# Designing a nanobody against a NUDIX protein

The target is a NUDIX domain-containing protein from Actinomycetes. The site spans several of its strands, together with neighbouring loops and helices.

Target sequence: MATPEYVLRLREKIGHDLLLLPGVCAVIVRENAGEREVLLVRRADNGQWTPVTGIADPGEDADTAAVRETLEETGVRIEVDRVTWIETLEPQTYANGDRCQFFDTCLLAHPVGGEARVGDEESTEVRWFPVSALPPMKARFERKVAHALSGDPRVLIGADGR

Starting nanobody (VHH): EVQLVESGGGLVQPGGSLRLSCAASRFDLSNYDLYWVRQAPGKGLEWVSEIEGSDGTIKYPDSVKGRFTISRDNAKNTLYLQMNSLRPEDTAVYYCAADPSDDHGAPLGGGAYRGQGTLVTVSS

This is the structural model for those sequences.
Amino acid sequence: MATPEYVLRLREKIGHDLLLLPGVCAVIVRENAGEREVLLVRRADNGQWTPVTGIADPGEDADTAAVRETLEETGVRIEVDRVTWIETLEPQTYANGDRCQFFDTCLLAHPVGGEARVGDEESTEVRWFPVSALPPMKARFERKVAHALSGDPRVLIGADGR
Amino acid sequence: EVQLVESGGGLVQPGGSLRLSCAASRFDLSNYDLYWVRQAPGKGLEWVSEIEGSDGTIKYPDSVKGRFTISRDNAKNTLYLQMNSLRPEDTAVYYCAADPSDDHGAPLGGGAYRGQGTLVTVSS
Repeated sequence: MATPEYVLRLREKIGHDLLLLPGVCAVIVRENAGEREVLLVRRADNGQWTPVTGIADPGEDADTAAVRETLEETGVRIEVDRVTWIETLEPQTYANGDRCQFFDTCLLAHPVGGEARVGDEESTEVRWFPVSALPPMKARFERKVAHALSGDPRVLIGADGR
Repeated sequence: EVQLVESGGGLVQPGGSLRLSCAASRFDLSNYDLYWVRQAPGKGLEWVSEIEGSDGTIKYPDSVKGRFTISRDNAKNTLYLQMNSLRPEDTAVYYCAADPSDDHGAPLGGGAYRGQGTLVTVSS
């Protein structure tokens, strides 16, 4: 996914100052032949697998952003079941001096149509993985996926999952 | 600005070992994910190891697990990849990379940094 246009316009006005941005993460789960599977995308820039992620546009709720990002990235239509985890991630200083921090919302969702395929140039592969054979991912994604699959109905808050 | 320079590539026999180095300058490693990626001839980038900046967690894909070891030496500001039991399919240009831990798939701040690469050829 490309940098949202509103973020680019904000940078023109505020330079490198910290931006708090609304991030989303979608854990998309289906049943196939009696086994649950998770939809993951493979990043073009480094070859790593992740859930669908994105940045909400102005006026978007987290579920709307997750649906839009999933359709754009994968061609899959989803319905969001619930929020599973909310945290504010640590601020990052990027190499050009820009600073960002994400207020991140993780959502559990299920597919309702479309066929998984590469939908844009940011990913090289889109696949359903059985939950018994998930590929390695960044630790924060592994925690989000595990909690979403656990059946625990709590919405966790913060990095420590309280 | 930030500069990553890989070294240590070369020609090696199947079953052999190589140690790649990546020297970083003007780079605070504490908040970046550090990793090695490779590109075999005619193929896309493949991720082969990572140290997560947030907690130091180390990960490998199945294709290299048990054979490759990523490490860093903070005093030398250097990232390493020890590659053992090399196979012809490990032939690739290897790049070290630093990526902000959280970018939600957008190239915020210009995206990830990657060096120019070092060629590893595994051939009998």

All structures and binding outcomes here come from computational prediction and have not been measured.

Residues are numbered sequentially along each chain, without an antibody numbering scheme. Substitutions are always in the binder, and target residues are marked as such. Each variant is compared with the parent sequence, the best design so far.

## CDR1 and the neighbouring loops

Q: Binder Asp33 forms a salt bridge with target Lys138, and binder Tyr35 hydrogen-bonds to target Asn46. What does Asp33Tyr/Tyr35Phe do?

A: Predicted affinity falls, and the parent stays. The variant cannot be placed reliably on the target. Losing a charge and a hydroxyl may cost both polar contacts, but the two effects cannot be separated.

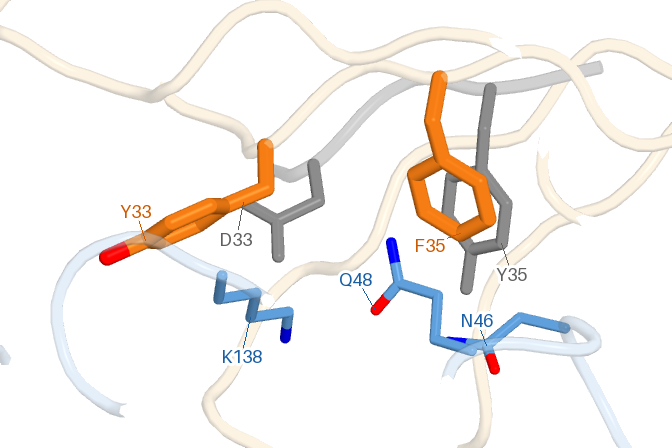
Asp33Tyr/Tyr35Phe near target Asn46, Gln48 and Lys138, with old side chains gray, new ones orange and target residues blue. Throughout, dashed lines are the polar contacts of just the one model drawn; the discussion ignores those that don't recur across predictions.

Q: Binder Asn31 only grazes target Gln92. How does Asn31Thr fare?

A: Predicted affinity is about unchanged, so the parent is kept. Thr31 finds no lasting partner, which suggests a peripheral position. Elsewhere, binder Gly109 gains a backbone hydrogen bond with target Ala95.

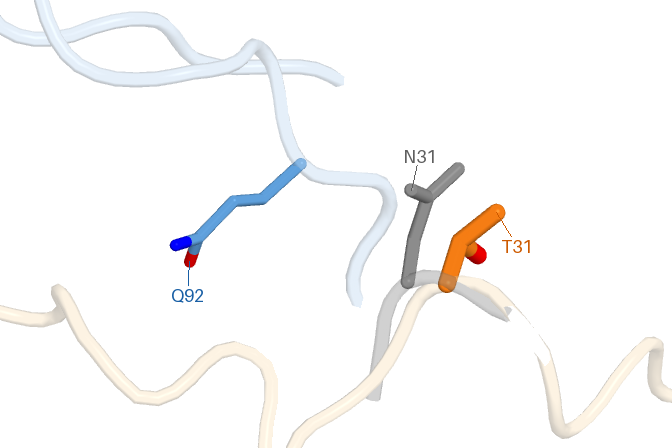
Asn31Thr beside target Gln92.

Q: Binder Asp55 skims target Ala139 and Arg143, binder Asp99 pairs with target Arg43, and binder Leu108 rests against target Ile55, Tyr94 and Phe102. What follows from Asp55His/Asp99His/Leu108Phe?

A: The variant is dropped, as predicted affinity falls. His55 has no stable contact, while Phe108 reaches a wider patch that includes target Val7 and Leu21. Binder His99 offers target Arg43 a hydrogen bond in place of a salt bridge, a loss that may outweigh the added packing.

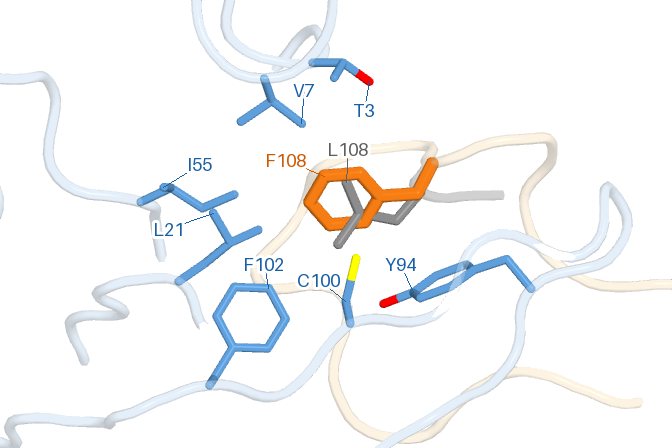
Leu108Phe among target Val7, Leu21, Ile55 and Tyr94.

## CDR3 along the target strands, and its flanks

Q: Binder Gly105 lies just within reach of target Met1, Thr53 and Glu122. What is the effect of Gly105Ile?

A: Predicted affinity holds roughly level, and the parent stays. Ile105 meets target Gly54, but binder His104 loses its packing there and at target Gly23, and binder Ser101 loses a hydrogen bond. Gains and losses plausibly cancel.

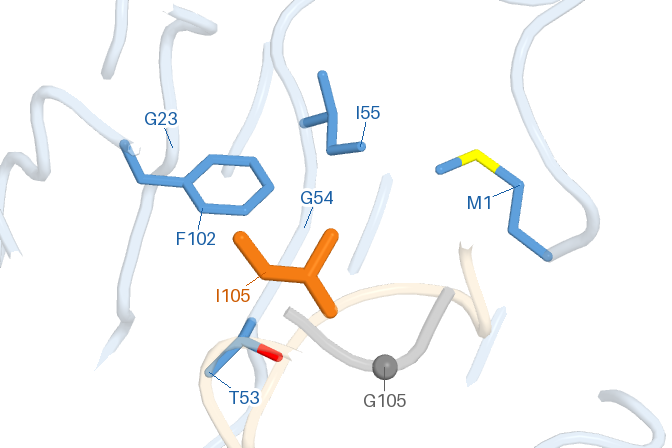
Gly105Ile near target Gly23, Thr53 and Gly54.

Q: Binder Glu52 lies against target Lys138 and bonds to the backbone of target Ala139. Binder Asp102 and Asp103 form salt bridges with target Arg140 and Arg43, respectively. What happens with Glu52Phe/Asp102Met/Asp103Glu?

A: Predicted affinity falls, and the parent is retained. No dependable binding geometry emerges. Removing two carboxylates and lengthening another may spoil the fit to this basic surface.

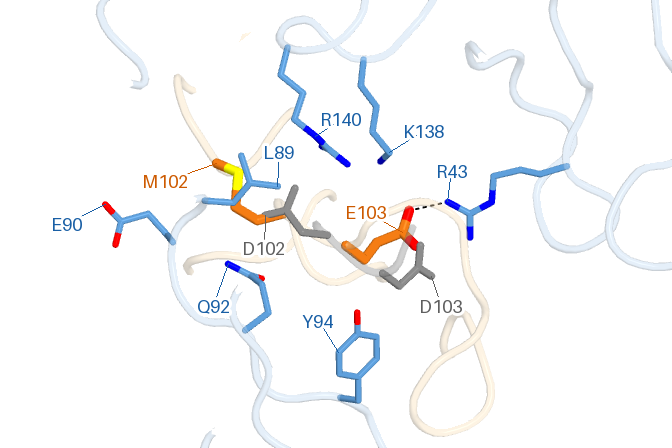
Asp102Met/Asp103Glu near target Arg43, Leu89 and Arg140.

Q: Binder Tyr35 hydrogen-bonds to target Asn46, and binder Pro100 leans on target Tyr94. How does Tyr35Asn/Pro100Val compare?

A: Predicted affinity rises, making this the parent sequence. Asn35 bonds to target Gln48, and binder Val100 touches target Gln92 and Tyr94. Binder Asp99 and Ser101 gain hydrogen bonds to target Asn46 and Arg140, respectively. A smaller residue at 35, release from proline's rigidity, or both may let CDR3 settle better.

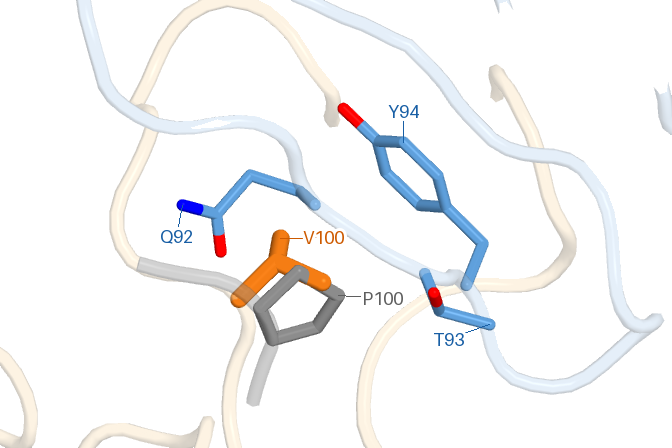
Pro100Val beside target Gln92, Thr93 and Tyr94.

Q: Binder Glu52 still holds target Ala139, and binder Asp102 now contacts target Leu89, Gln92 and Phe102. Binder His104 nestles against the strands and bonds to target Asp104. What does Glu52Tyr/Asp102Trp/His104Tyr do?

A: Predicted affinity falls sharply, so the parent stands. Both tyrosines preserve the old contacts, but Trp102 shifts to target Arg43 and Asp45, and binder Ser101 loses its bond to target Arg140. The combined bulk may distort the fit despite plentiful contact.

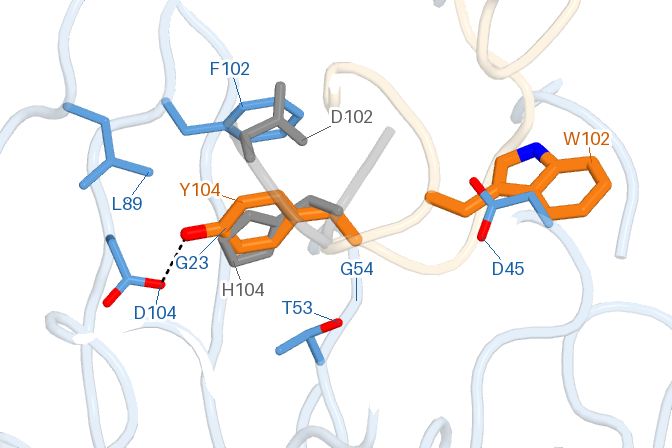
Asp102Trp/His104Tyr with target Asp45, Thr53, Phe102 and Asp104.

Q: Binder Glu52 bonds to the backbone of target Ala139, and binder Tyr113 to that of target Ala95. Binder Ala106 has no regular partner. What comes of Glu52Asp/Ala106Met/Tyr113Asp?

A: A large fall in predicted affinity rules the variant out. Its placement is uncertain, so contacts offer no explanation. Possibly Asp52 is too short, or the ring at 113 is missed.

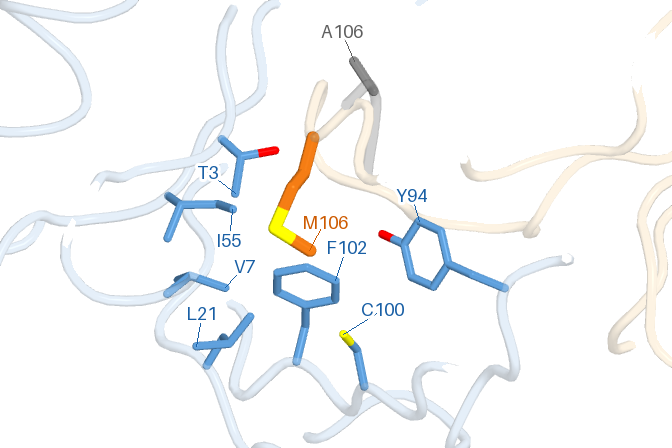
Ala106Met near target Val7, Leu21, Ile55 and Tyr94.

Q: Binder Val100 touches target Gln92 and Tyr94, the backbone of binder Ser101 bonds to target Gln92 and Arg140, and binder Tyr113 holds target Ala95. What about Val100Ala/Ser101Thr/Tyr113Trp?

A: Predicted affinity hardly moves, and the parent stays. Ala100 and Thr101 keep the old partners, with threonine adding a bond to target Gln92. Binder Trp113 trades a hydrogen bond for broader packing along target Thr93 to Ala95. Together these appear to be an even exchange.

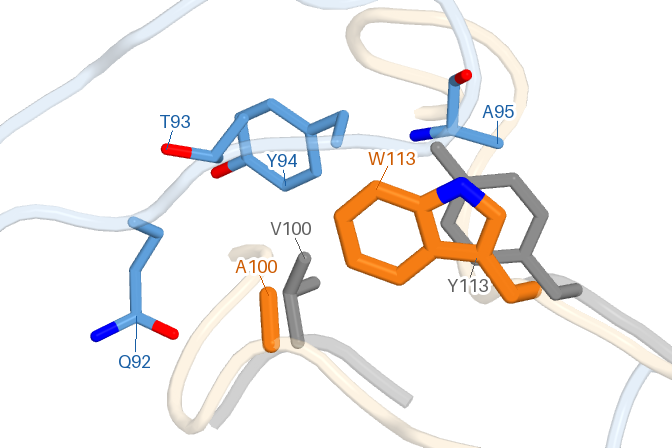
Val100Ala/Tyr113Trp along target Gln92 to Ala95.

## The polar patch and the target's outer loops

Q: Binder Asp99 now pairs with target Lys138 and bonds to target Asn46, while sitting near the like-charged target Asp45. What does Asp99Gly do?

A: Predicted affinity falls, so Asp99 stays. Glycine makes no lasting contact, and binder Tyr32 and Ser101 lose hydrogen bonds, although Ser101 gains another to target Lys138. The carboxylate's attractions seem to outweigh its repulsion, and glycine may also loosen the loop.

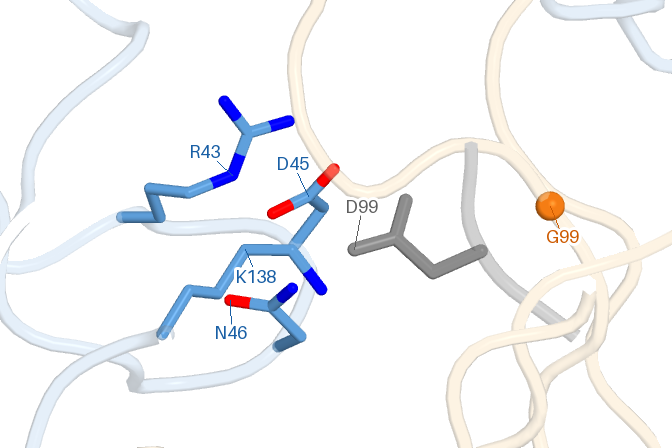
Asp99Gly near target Arg43, Asp45, Asn46 and Lys138.

Q: Binder Asp102 sits against target Leu89, Gln92 and Phe102. How does Asp102Tyr fare?

A: Predicted affinity rises, and the variant becomes the parent. The contacts do not explain why: Tyr102 has no consistent partner here, and binder Asn35 loses its bond to target Gln48. Removing a charge from partly nonpolar surroundings is one possibility.

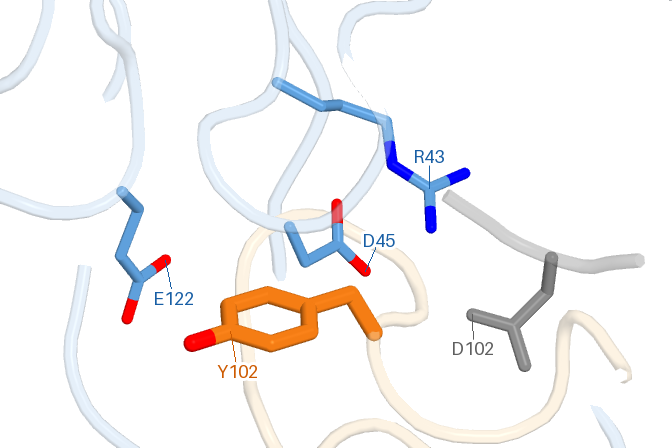
Asp102Tyr near target Arg43, Asp45 and Glu122, with the old binder overlaid on the new pose.

Q: Binder Pro107 touches target Ala2, binder Gly109 skims target Tyr94 to Asn96, and binder Ala112 scarcely reaches target Asp45. What follows from Pro107Gln/Gly109Thr/Ala112Leu?

A: Predicted affinity rises, and all three are carried forward. The Gln107 backbone bonds to target Thr3, while binder Thr109 and Leu112 rest against target Asn96 and Asp45, respectively. Larger side chains probably fill gaps at the rim, though no single substitution can take the credit.

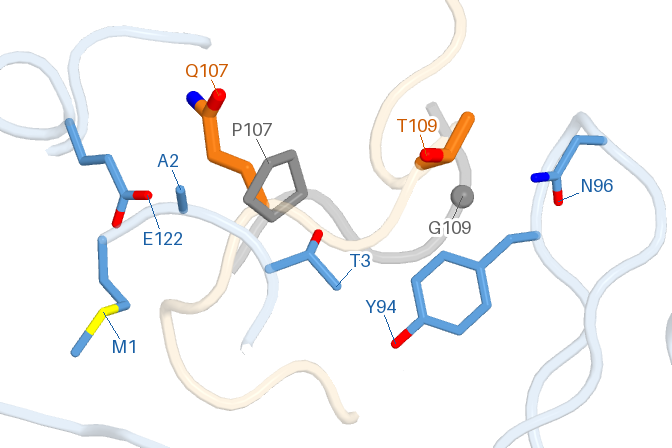
Pro107Gln/Gly109Thr near target Ala2, Thr3, Tyr94 and Asn96.

Q: Binder Ser101 bonds to target Arg140, binder Leu108 fits among target Thr3, Ile55, Tyr94 and Cys100, and binder Leu112 meets target Asp45. What is the effect of Ser101Thr/Leu108Ile/Leu112Val?

A: The parent is kept because predicted affinity falls. Thr101 and Val112 make only glancing contact, and Ile108 retains just target Thr3. Since binder Thr101 was tolerated in an earlier combination, lost leucine packing is the likelier cause.

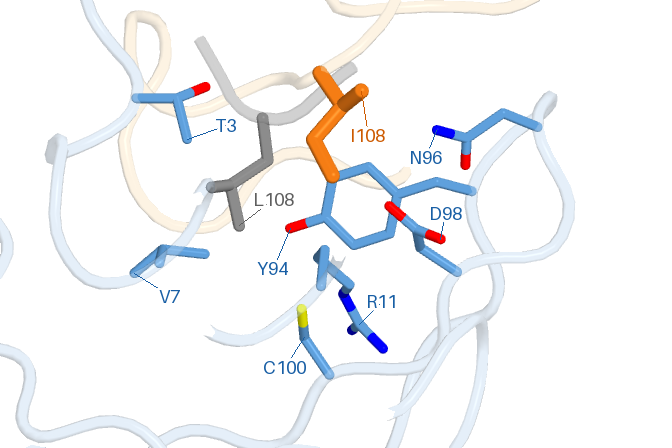
Leu108Ile near target Thr3, Tyr94 and Cys100.

## Around target Lys138

Q: Binder Asn35 now only brushes target Asn46 and Gln48. What happens with the reversion Asn35Tyr?

A: Predicted affinity falls steeply, and Asn35 stays. Tyr35 hydrogen-bonds to target Gln48 and Lys138, but binder Asp99 loses its salt bridge to that lysine and sits near target Asp45. The ring seems to displace a more valuable interaction.

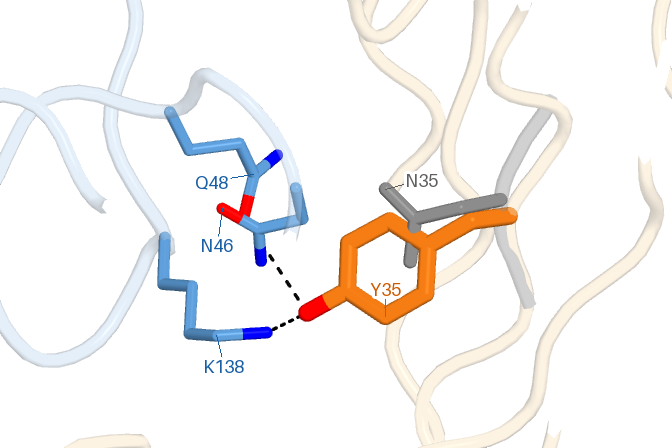
Asn35Tyr with target Asn46, Gln48 and Lys138.

Q: Binder Glu52 lies along target Lys138 and Ala139, bonding to the latter's backbone. What does Glu52Leu do?

A: There is a large fall in predicted affinity, so the parent stands. Leu52 finds no stable contact, and binder Lys59 loses its bond to the backbone of target Met137. Leucine's side chain cannot hydrogen-bond, which probably loosens this edge.

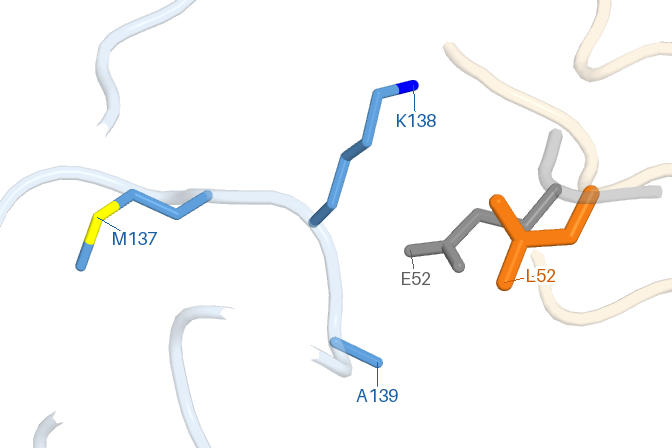
Glu52Leu beside target Met137, Lys138 and Ala139.

Q: In this parent, binder Asp99 forms salt bridges with target Arg43 and Lys138. How does Asp99Gly fare here?

A: Predicted affinity falls sharply, and the variant is discarded. Gly99 has no steady partner, and new contacts by binder Asn35 and Asp103 do not compensate. The penalty exceeds the earlier one, plausibly because the aspartate now serves both positive charges.

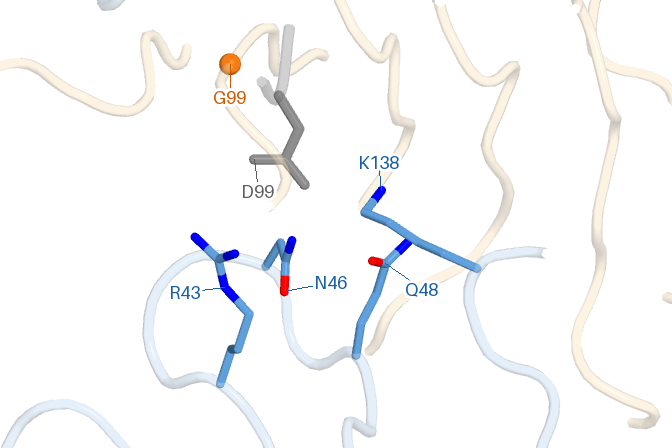
Asp99Gly near target Arg43, Asn46, Gln48 and Lys138.

## The whole interface

The best design carries Tyr35Asn/Pro100Val/Asp102Tyr/Pro107Gln/Gly109Thr/Ala112Leu. Its predicted affinity is far above that of the start, and its interface is modelled with confidence.

Final sequence: EVQLVESGGGLVQPGGSLRLSCAASRFDLSNYDLNWVRQAPGKGLEWVSEIEGSDGTIKYPDSVKGRFTISRDNAKNTLYLQMNSLRPEDTAVYYCAADVSYDHGAQLTGGLYRGQGTLVTVSS

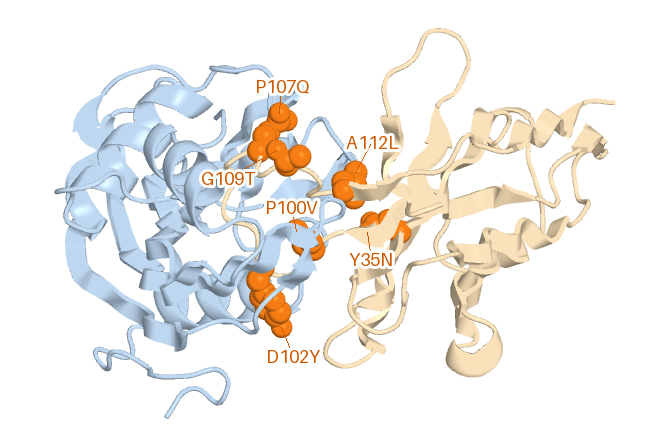
The final complex, with the target pale blue, the binder pale orange and side chains that differ from the start as orange spheres.

The predictions favor acidic binder residues around target Lys138. Binder Asp99 and Glu52 have the clearest support, while Asp33 and Glu50 add salt bridges. Nearby, position 35 does better with compact asparagine than with tyrosine.

In CDR3, the favored design places His104 against the strands, Val100 and Leu108 on target Tyr94 and its neighbours, and binder Gln107, Thr109 and Leu112 at the rim, though none was tested alone. Tyrosine is preferred to aspartate at binder position 102, where it ultimately rests against target Leu89 and Arg140.

The predictions discourage stripping the carboxylates at 52 and 99 or crowding position 35. Less certainly, they also disfavor swapping the leucines at 108 and 112 for beta-branched residues, and introducing several large aromatics at once.